Student: The target is a CheW-like domain-containing protein from Hahella, possibly just one domain of it: MNHQTAYYLVNCSGRSICLPAEDILYLASAEEVTEKQQITCIRFSGQWYPVYGFNSNWIPASGLQPEEKKVILLKAAFGNTPAMALSCHSLFKLRTASKVYPIPSCMRKLSPIEGLIRQNSDWHLFATSLTITRFFEKVLSYGASESRSVAEHPPIQRSVGLAS

The starting design is a helical minibinder: MSKKKENEILRIALALNLNPFDKLEKMSEEELEAFLEGFKKEKTEEEKKKYFINILKKQADEAIKKYGLTKEEFDEIIKIFKN

Predicted complex (target, then binder):
């Protein structure tokens, strides 16, 4: 039996990105999103996860982004638990993708993009839940360091890393 | 440089880094191969960095105008990609 990786094409703030289907644990409606203690979040399997998205300039930001009515839960590096929830406009399953073309490491330094994937005659940008999560952690943490009095302590208590 | 200024420089660098990607969906196979030629594995990491930086510099006039950058600010952005 041939193993074919299934992919989703996800639109975030007008830009499409291709993700392995296994990296998306759950698709939710924006109506399932709520705010608890000033944190936009969603519940999955008894736990709360923060919702983030790409803003109109494709920079990480907190919460649902304008006109986005869907949220996908992105798989963490370990286990089948979510790391974060990502705001998106739409997504569809790609029927078949032929191969992934890695991009150079110098182009990956400030981006979640790992490669290009070809479907028929079209190219799509390719990322994983891990690269997206690490990119959001990096950019949001960088903005949070503007508040110098906030000492970095236990990693589990993120205040809102939404400051630009 | 202040932390606030550093954050703004990072945000602009992120936006500039996406410009080469914006055109990828529309490239022919030939155009993509030419784009990737500067990144072939026969080239050193330093040669690949120089090639990418040259792509960004070719976009500099538009970026400087769009974001109101000084040359010094643009040079700080380029440093991010050199490191």
């Amino acid at each position: 039996m041939n193993h074919q990786t299934a992919y989703y094409l996800v639109n975030c703030s007008g830009r499409s990105i291709c993700l392995p289907a296994e990296d998306i644990l759950y698709l939710a409606s924006a109506e399932e999103v709520t705010e608890k203690q000033q944190i936009t979040c969603i519940r999955f399997s008894g736990q709360w996860y923060p919702v983030y998205g790409f803003n109109s300039n494709w920079i990480p930001a907190s919460g649902l982004q304008p006109e986005e009515k869907k949220v996908i839960l992105l798989k963490a590096a370990f286990g089948n638990t979510p790391a974060m929830a990502l705001s998106c406009h739409s997504l569809f399953k790609l029927r078949t993708a032929s191969k992934v073309y890695p991009i150079p490491s110098c182009m990956r330094k400030l981006s979640p993009i790992e490669g290009l994937i070809r479907q028929n005659s079209d190219w799509h940008l390719f990322a994983t839940s891990l690269t997206i999560t690490r990119f959001f952690e990096k950019v949001l943490s960088y903005g949070a360091s503007e508040s110098r009095s906030v000492a970095e302590h236990p990693p589990i208590q993120r205040s809102v890393g939404l400051a630009s | 440089m202040s932390k606030k200024k550093e954050n703004e420089i990072l945000r602009i660098a992120l936006a500039l880094n996406l410009n080469p990607f914006d055109k990828l969906e529309k490239m022919s196979e030939e155009e993509l191969e030419a784009f990737l030629e500067g990144f072939k594995k026969e080239k050193t990491e330093e040669e690949k960095k120089k090639y990418f930086i040259n792509i960004l510099k070719k976009q500099a006039d538009e970026a400087i105008k769009k974001y109101g950058l000084t040359k010094e600010e643009f040079d700080e952005i380029i440093k991010i990609f050199k490191n």

Where do they meet?

Tutor: Structures and effects on binding alike come from a model's calculations, with nothing measured. The site includes a hydrophobic stretch formed by target I103, P104, M107 and L110, strands carrying W58, I59, L116 and W123, and a helix bearing F135, V139 and Y142. Target R15, K109 and R118 offer polar contacts. Each variant mutates the binder and is compared with the running best, initially the starting design.

Student: What happens with A13W/L24K/E29V/N83Q? In helix 1, A13 grazes target L110 and L24 rests on L116. E29 in helix 2 forms a salt bridge with target R118, and terminal N83 has a backbone hydrogen bond to K109.

Tutor: Predicted binding is reduced, and the variant cannot be placed reliably. Valine cannot make the salt bridge, and lysine brings charge to a hydrophobic contact, so either might contribute.

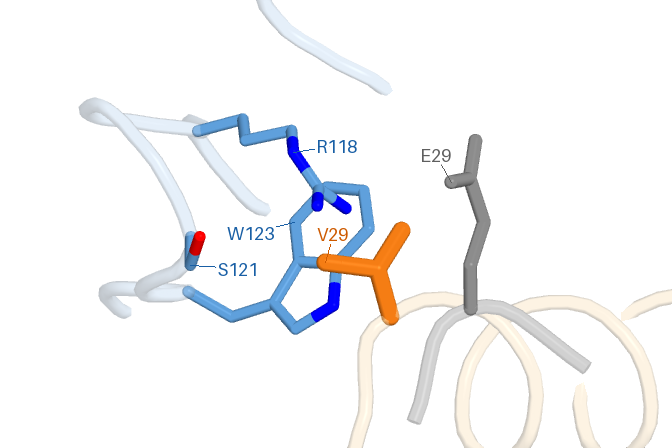
E29V, overlaid on the earlier design's pose near target R118, S121 and W123, with the old side chain gray, the new one orange and target residues blue. Only one of the repeated predictions is pictured each time, with dashes for its possible hydrogen bonds; a bond that most other predictions lack is treated as absent in the text.

Student: And N7F/N17D/L24E/F52M? N7 brushes target Y142, N17 lies lightly against M107, L110 and S111, and L24 meets L116. F52, in helix 3, covers target C106 and M107.

Tutor: The calculation disfavors it, leaving the pose uncertain. Two acids arrive beside largely nonpolar surface, where shedding water could be costly, and an aromatic ring is lost.

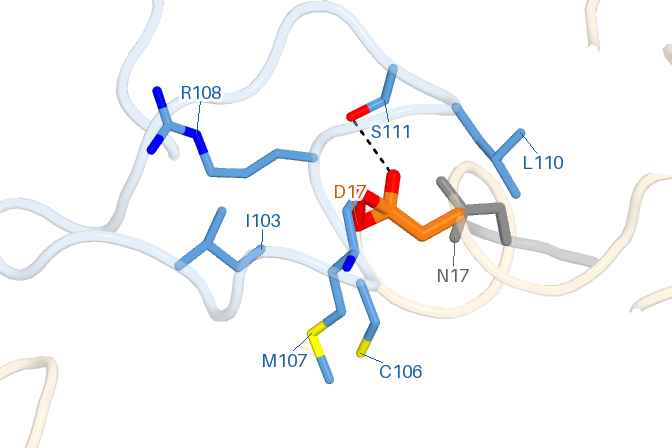
N17D with target M107, L110 and S111.

Student: Take A13M/N17W/E25K/F39S. A13 and N17 both skim target L110, E25 skims S16 and W123, and F39 in helix 2 sits on P104, C106 and M107.

Tutor: This variant is predicted to bind more weakly, with no dependable structure. Serine gives up most of F39's surface, and tryptophan may crowd position 17, though the effects cannot be separated.

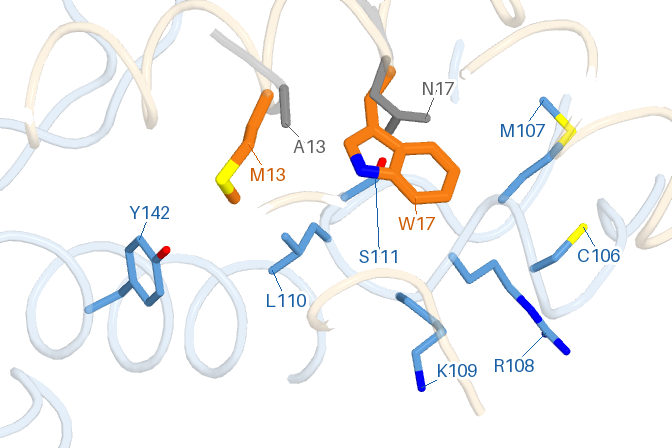
N17W and A13M near target M107, L110 and S111.

Student: What about I80Y alone? In helix 4, I80 leans on target L110 and has a backbone hydrogen bond to K109.

Tutor: Predicted binding is essentially unchanged, so the starting design stays. The new contacts are uncertain, but this position may be tolerant, since a backbone bond needs no particular side chain.

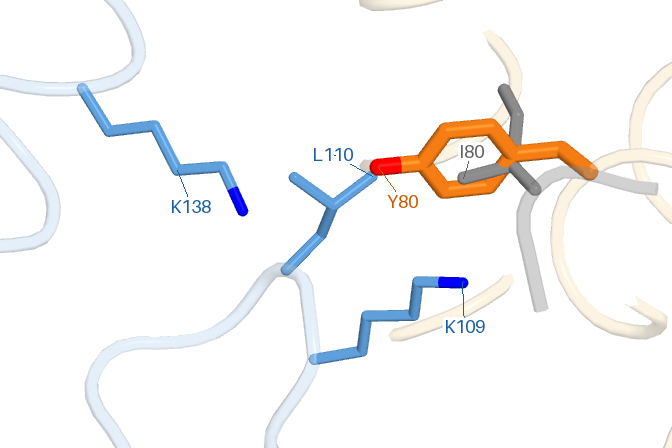
I80Y with target K109, L110 and K138.

Student: How does N7R/R11K/N17Q/F52D fare? R11 lies against target I59, N7 and N17 make their glancing contacts, and F52 covers C106 and M107.

Tutor: It is predicted to destabilize the complex, and no trustworthy pose emerges. Aspartate is a plausible culprit, because it replaces a ring on sulfur-containing side chains with a small, charged group.

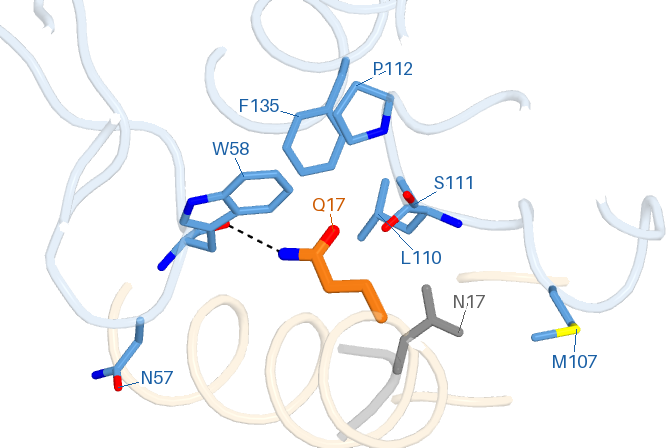
N17Q near target M107, L110 and S111.

Student: Suppose only F39Q is made, at the contact with target P104, C106 and M107.

Tutor: Predicted binding is reduced, and this time one mutation is responsible. The pose is unresolved, but a flexible amide probably cannot replace a broad nonpolar face against proline and methionine.

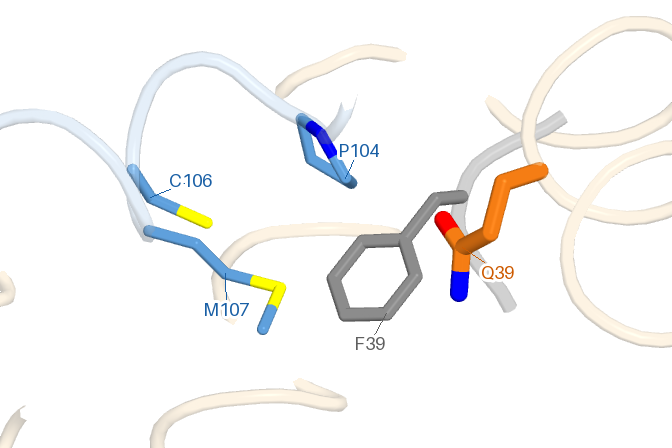
F39Q with target P104, C106 and M107.

Student: What of E6F/L18F/F21Y/F52H? In helix 1, E6 grazes target Y142, L18 contacts R15 and W58, and F21 nestles among I103, M107, I113 and L125. F52 covers C106 and M107.

Tutor: The set is disfavored by the calculation, and its placement is unclear. Tyrosine's hydroxyl may suit F21's hydrophobic pocket poorly, while phenylalanine could be too bulky at 18.

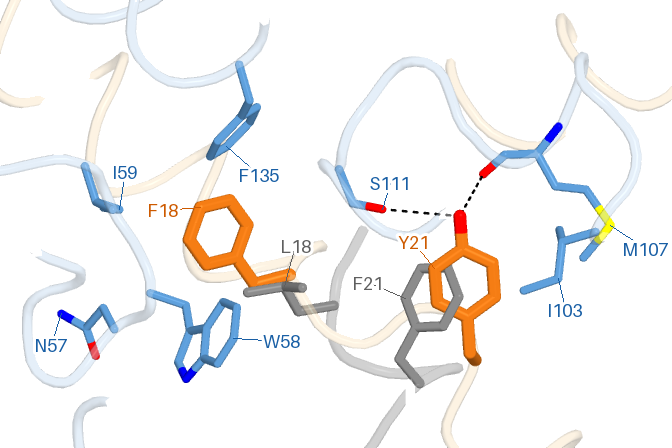
F21Y and L18F near target W58, I103 and M107.

Student: And N7Q/N17S/F21D/F39M? That changes both lightly engaged asparagines, the pocket residue F21, and F39 over target P104, C106 and M107.

Tutor: Weaker binding is predicted, again without a settled pose. Aspartate in a nonpolar pocket is the obvious suspect, although F39's ring disappears too.

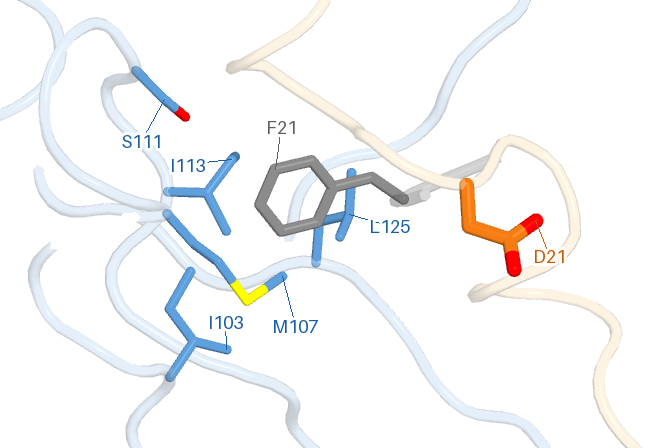
F21D among target I103, M107, I113 and L125.

Student: Consider L10F/L32I/K49E/I80S. L10 in helix 1 meets target Y142, L32 in helix 2 meets L116 and W123, and K49 in helix 3 brushes C106. I80 contacts target K109 and L110.

Tutor: Predicted binding is improved, and this becomes the running best. The pose shifts. F10 spans target L110 and Y142, I32 keeps only W123, and E49 and S80 merely graze C106 and K109. Binder F21 and F35 gain target L116, and binder L36 gains W123. The larger ring at 10 may bridge two surfaces that leucine could not, but no mutation can be credited alone.

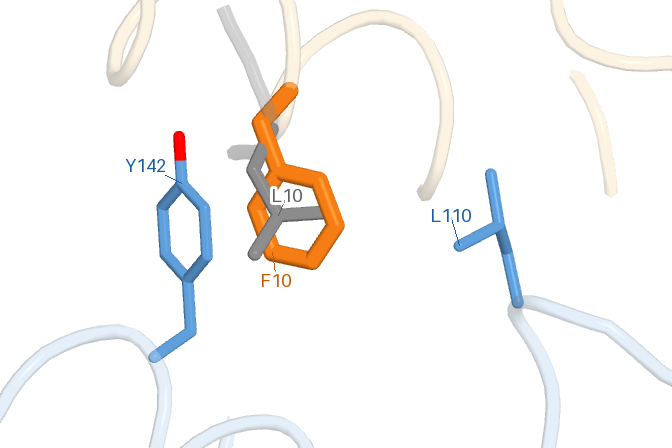
L10F with target L110 and Y142.

Student: From there, what does E6K/R11K/L14I/E25M do? All are in helix 1. E6 skims target Y142, R11 meets I59, L14 lies on L110 and F135, and E25 has no consistent partner.

Tutor: It is predicted to stabilize the complex, so all four carry forward. K6 and K11 keep the old contacts, I14 meets target I59, F135 and V139, and M25 reaches W123, H124 and L125. Binder F35 regains target M107, while binder F21, L24 and F35 lose L116. Methionine's flexible, nonpolar chain plausibly claims surface that glutamate left unused. R11K also appeared in a disfavored variant, which shows how little a group reveals about one member.

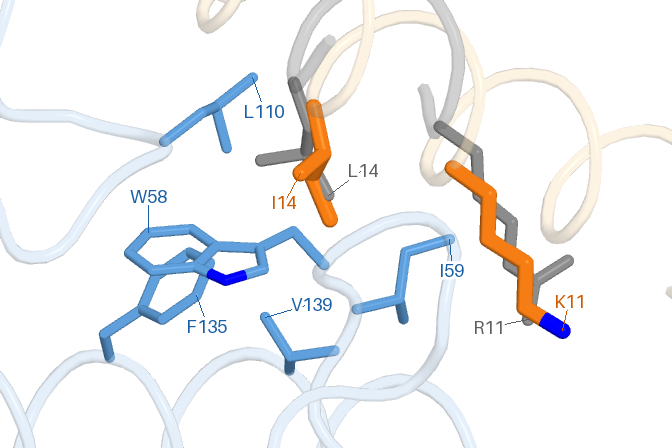
L14I and R11K with target I59, L110, F135 and V139.

Student: How about N7I/F10V/K11W/K82D? N7 now rests on target Y142, F10 on L110, V139 and Y142, and K11 on I59. K82, in the tail, has a backbone hydrogen bond to target K109.

Tutor: Predicted binding is greatly reduced, and the model cannot settle on a pose. Valine is probably too short to span F10's partners, and tryptophan might be awkward at 11.

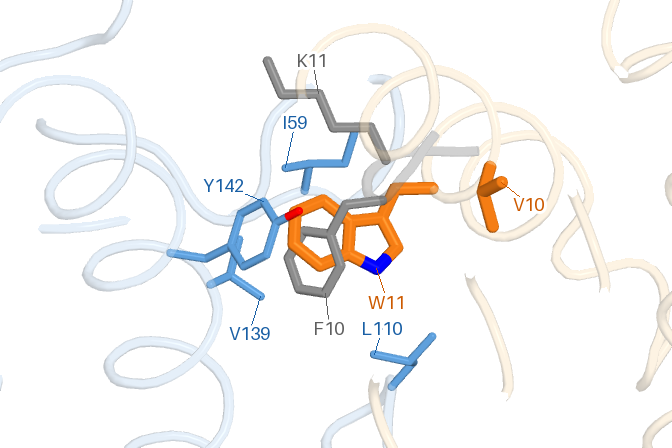
F10V and K11W, overlaid on the earlier design's pose near target I59, L110, V139 and Y142.

Student: And F10G/L18E/E29I/I32V? F10 has those same partners, L18 sits on target W58, E29 pairs with R118, and I32 touches W123.

Tutor: The calculation strongly disfavors it and yields no reliable arrangement. Glycine removes the ring and tends to loosen helices, glutamate puts charge against tryptophan, and isoleucine cannot form the salt bridge. These costs may add up.

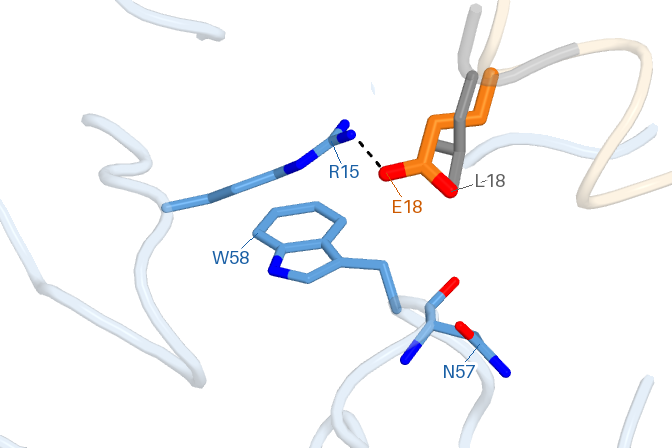
L18E near target R15, N57 and W58.

Student: What about K11Q/L18Q/E29Q/F52L? The old residues contact target I59, W58, R118 and the C106 and M107 pair, respectively.

Tutor: It is predicted to bind far more weakly, with an uncertain pose. Glutamine is more polar than L18 and lacks E29's charge, while leucine offers less surface than F52. Every replacement at these three positions accompanies a predicted loss, though always alongside other mutations.

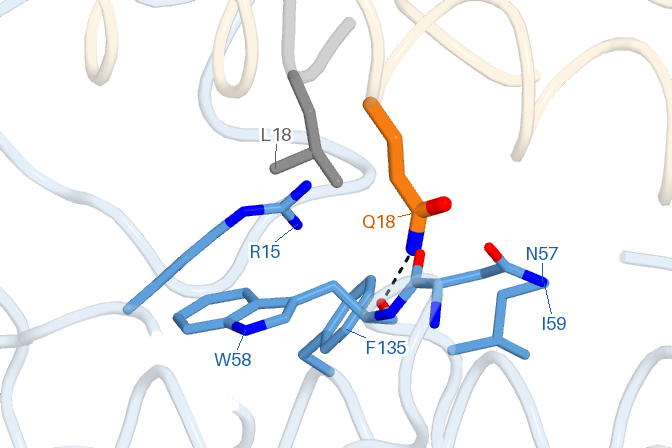
L18Q near target R15, W58 and I59.

Student: Take K11F/I32F/F35N/K48R. K11 contacts target I59, I32 contacts W123, F35 in helix 2 contacts M107, and K48 in helix 3 contacts P104.

Tutor: This is predicted to destabilize the complex. F11 adds target V139, F32 adds L116 and R48 keeps P104, but N35 has no lasting contact. Binder F21 gains target L116 and binder E29 packs against R118, yet binder E33 loses its salt bridge to R118 and binder L36 leaves L116 and W123. The new rings apparently fail to compensate for losing F35's contact and disturbing helix 2.

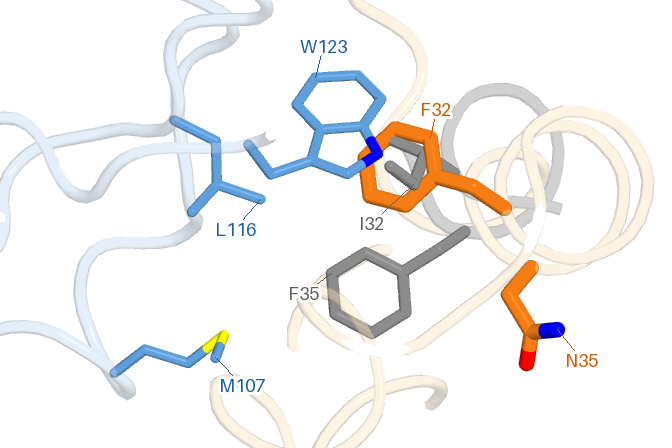
I32F and F35N with target M107, L116 and W123.

Student: What happens with K6E/L36I/F39N/S80A? K6 brushes target Y142, L36 rests on Y101, L116 and W123, F39 covers P104 and M107, and S80 skims K109 and L110.

Tutor: Predicted binding is sharply reduced. E6, I36 and A80 keep the same partners, and binder F35 gains target L116, but N39 holds only P104 and loses M107. That loss is the likeliest cause, consistent with F39Q alone.

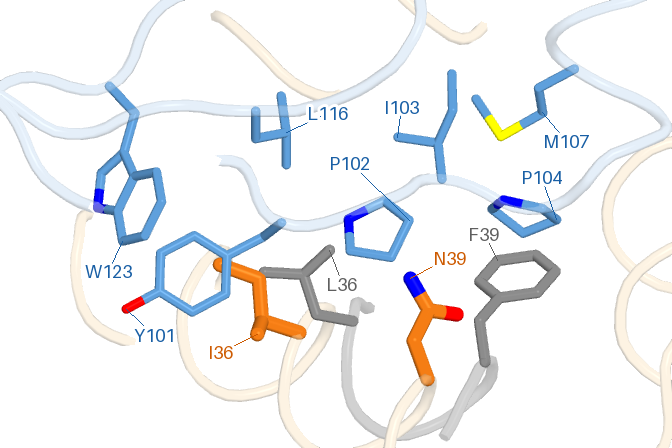
L36I and F39N with target Y101, P104, M107, L116 and W123.

Student: And P20V? That proline lies in helix 1 and makes no regular contact with the target.

Tutor: The variant is predicted to bind much more tightly and becomes the running best. V20 only grazes target M107, so its contacts hardly explain the gain. Proline lacks a backbone amide hydrogen and can kink a helix, so replacing it may help seat the neighboring F21.

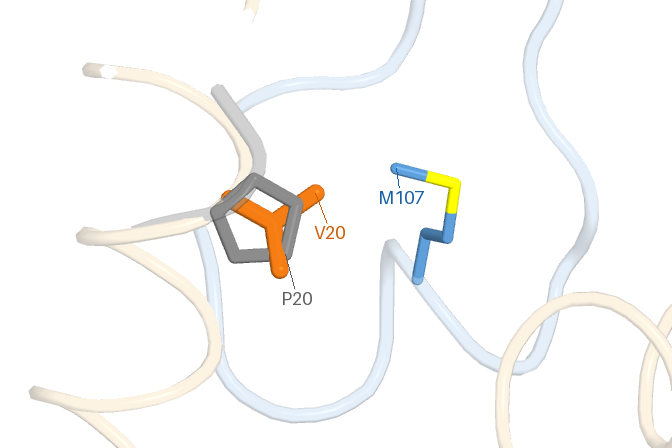
P20V beside target M107.

Student: Which design is best overall?

Tutor: That one, carrying E6K/L10F/R11K/L14I/P20V/E25M/L32I/K49E/I80S. Its modelled interface is confident, and its predicted binding is greatly improved over the start: MSKKKKNEIFKIAIALNLNVFDKLMKMSEEEIEAFLEGFKKEKTEEEKEKYFINILKKQADEAIKKYGLTKEEFDEIIKSFKN

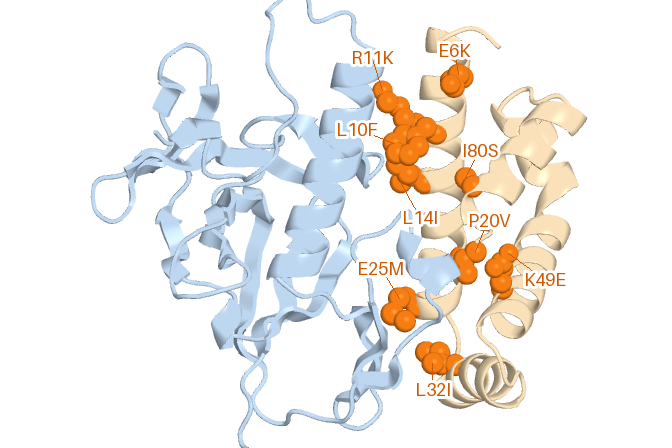
The final complex, with the target pale blue, the binder pale orange and side chains that differ from the start as orange spheres.

Student: So what does this target want from a binder?

Tutor: The predictions favor broad hydrophobic coverage around target M107, supplied by binder F21, F35, F39 and F52, with the clearest evidence for F39. Along helix 1, they favor a ring at 10 spanning target L110, V139 and Y142, aliphatic residues at 14 and 18 against F135 and W58, and methionine at 25 reaching W123 and L125. Binder I32 and L36 also cover target W123.

Polar contacts border this core. Binder D22 pairs with target R15, binder E29 and E33 pair with R118, and binder N17 hydrogen-bonds to the backbone of M107. Position 80 appears tolerant.

The calculations argue against small or polar replacements for the interface phenylalanines, charge at 18, 21 or 24, and removing the acid at 29, although most of that evidence comes from grouped mutations. They also strongly favor valine over proline at 20, a position that hardly meets the target.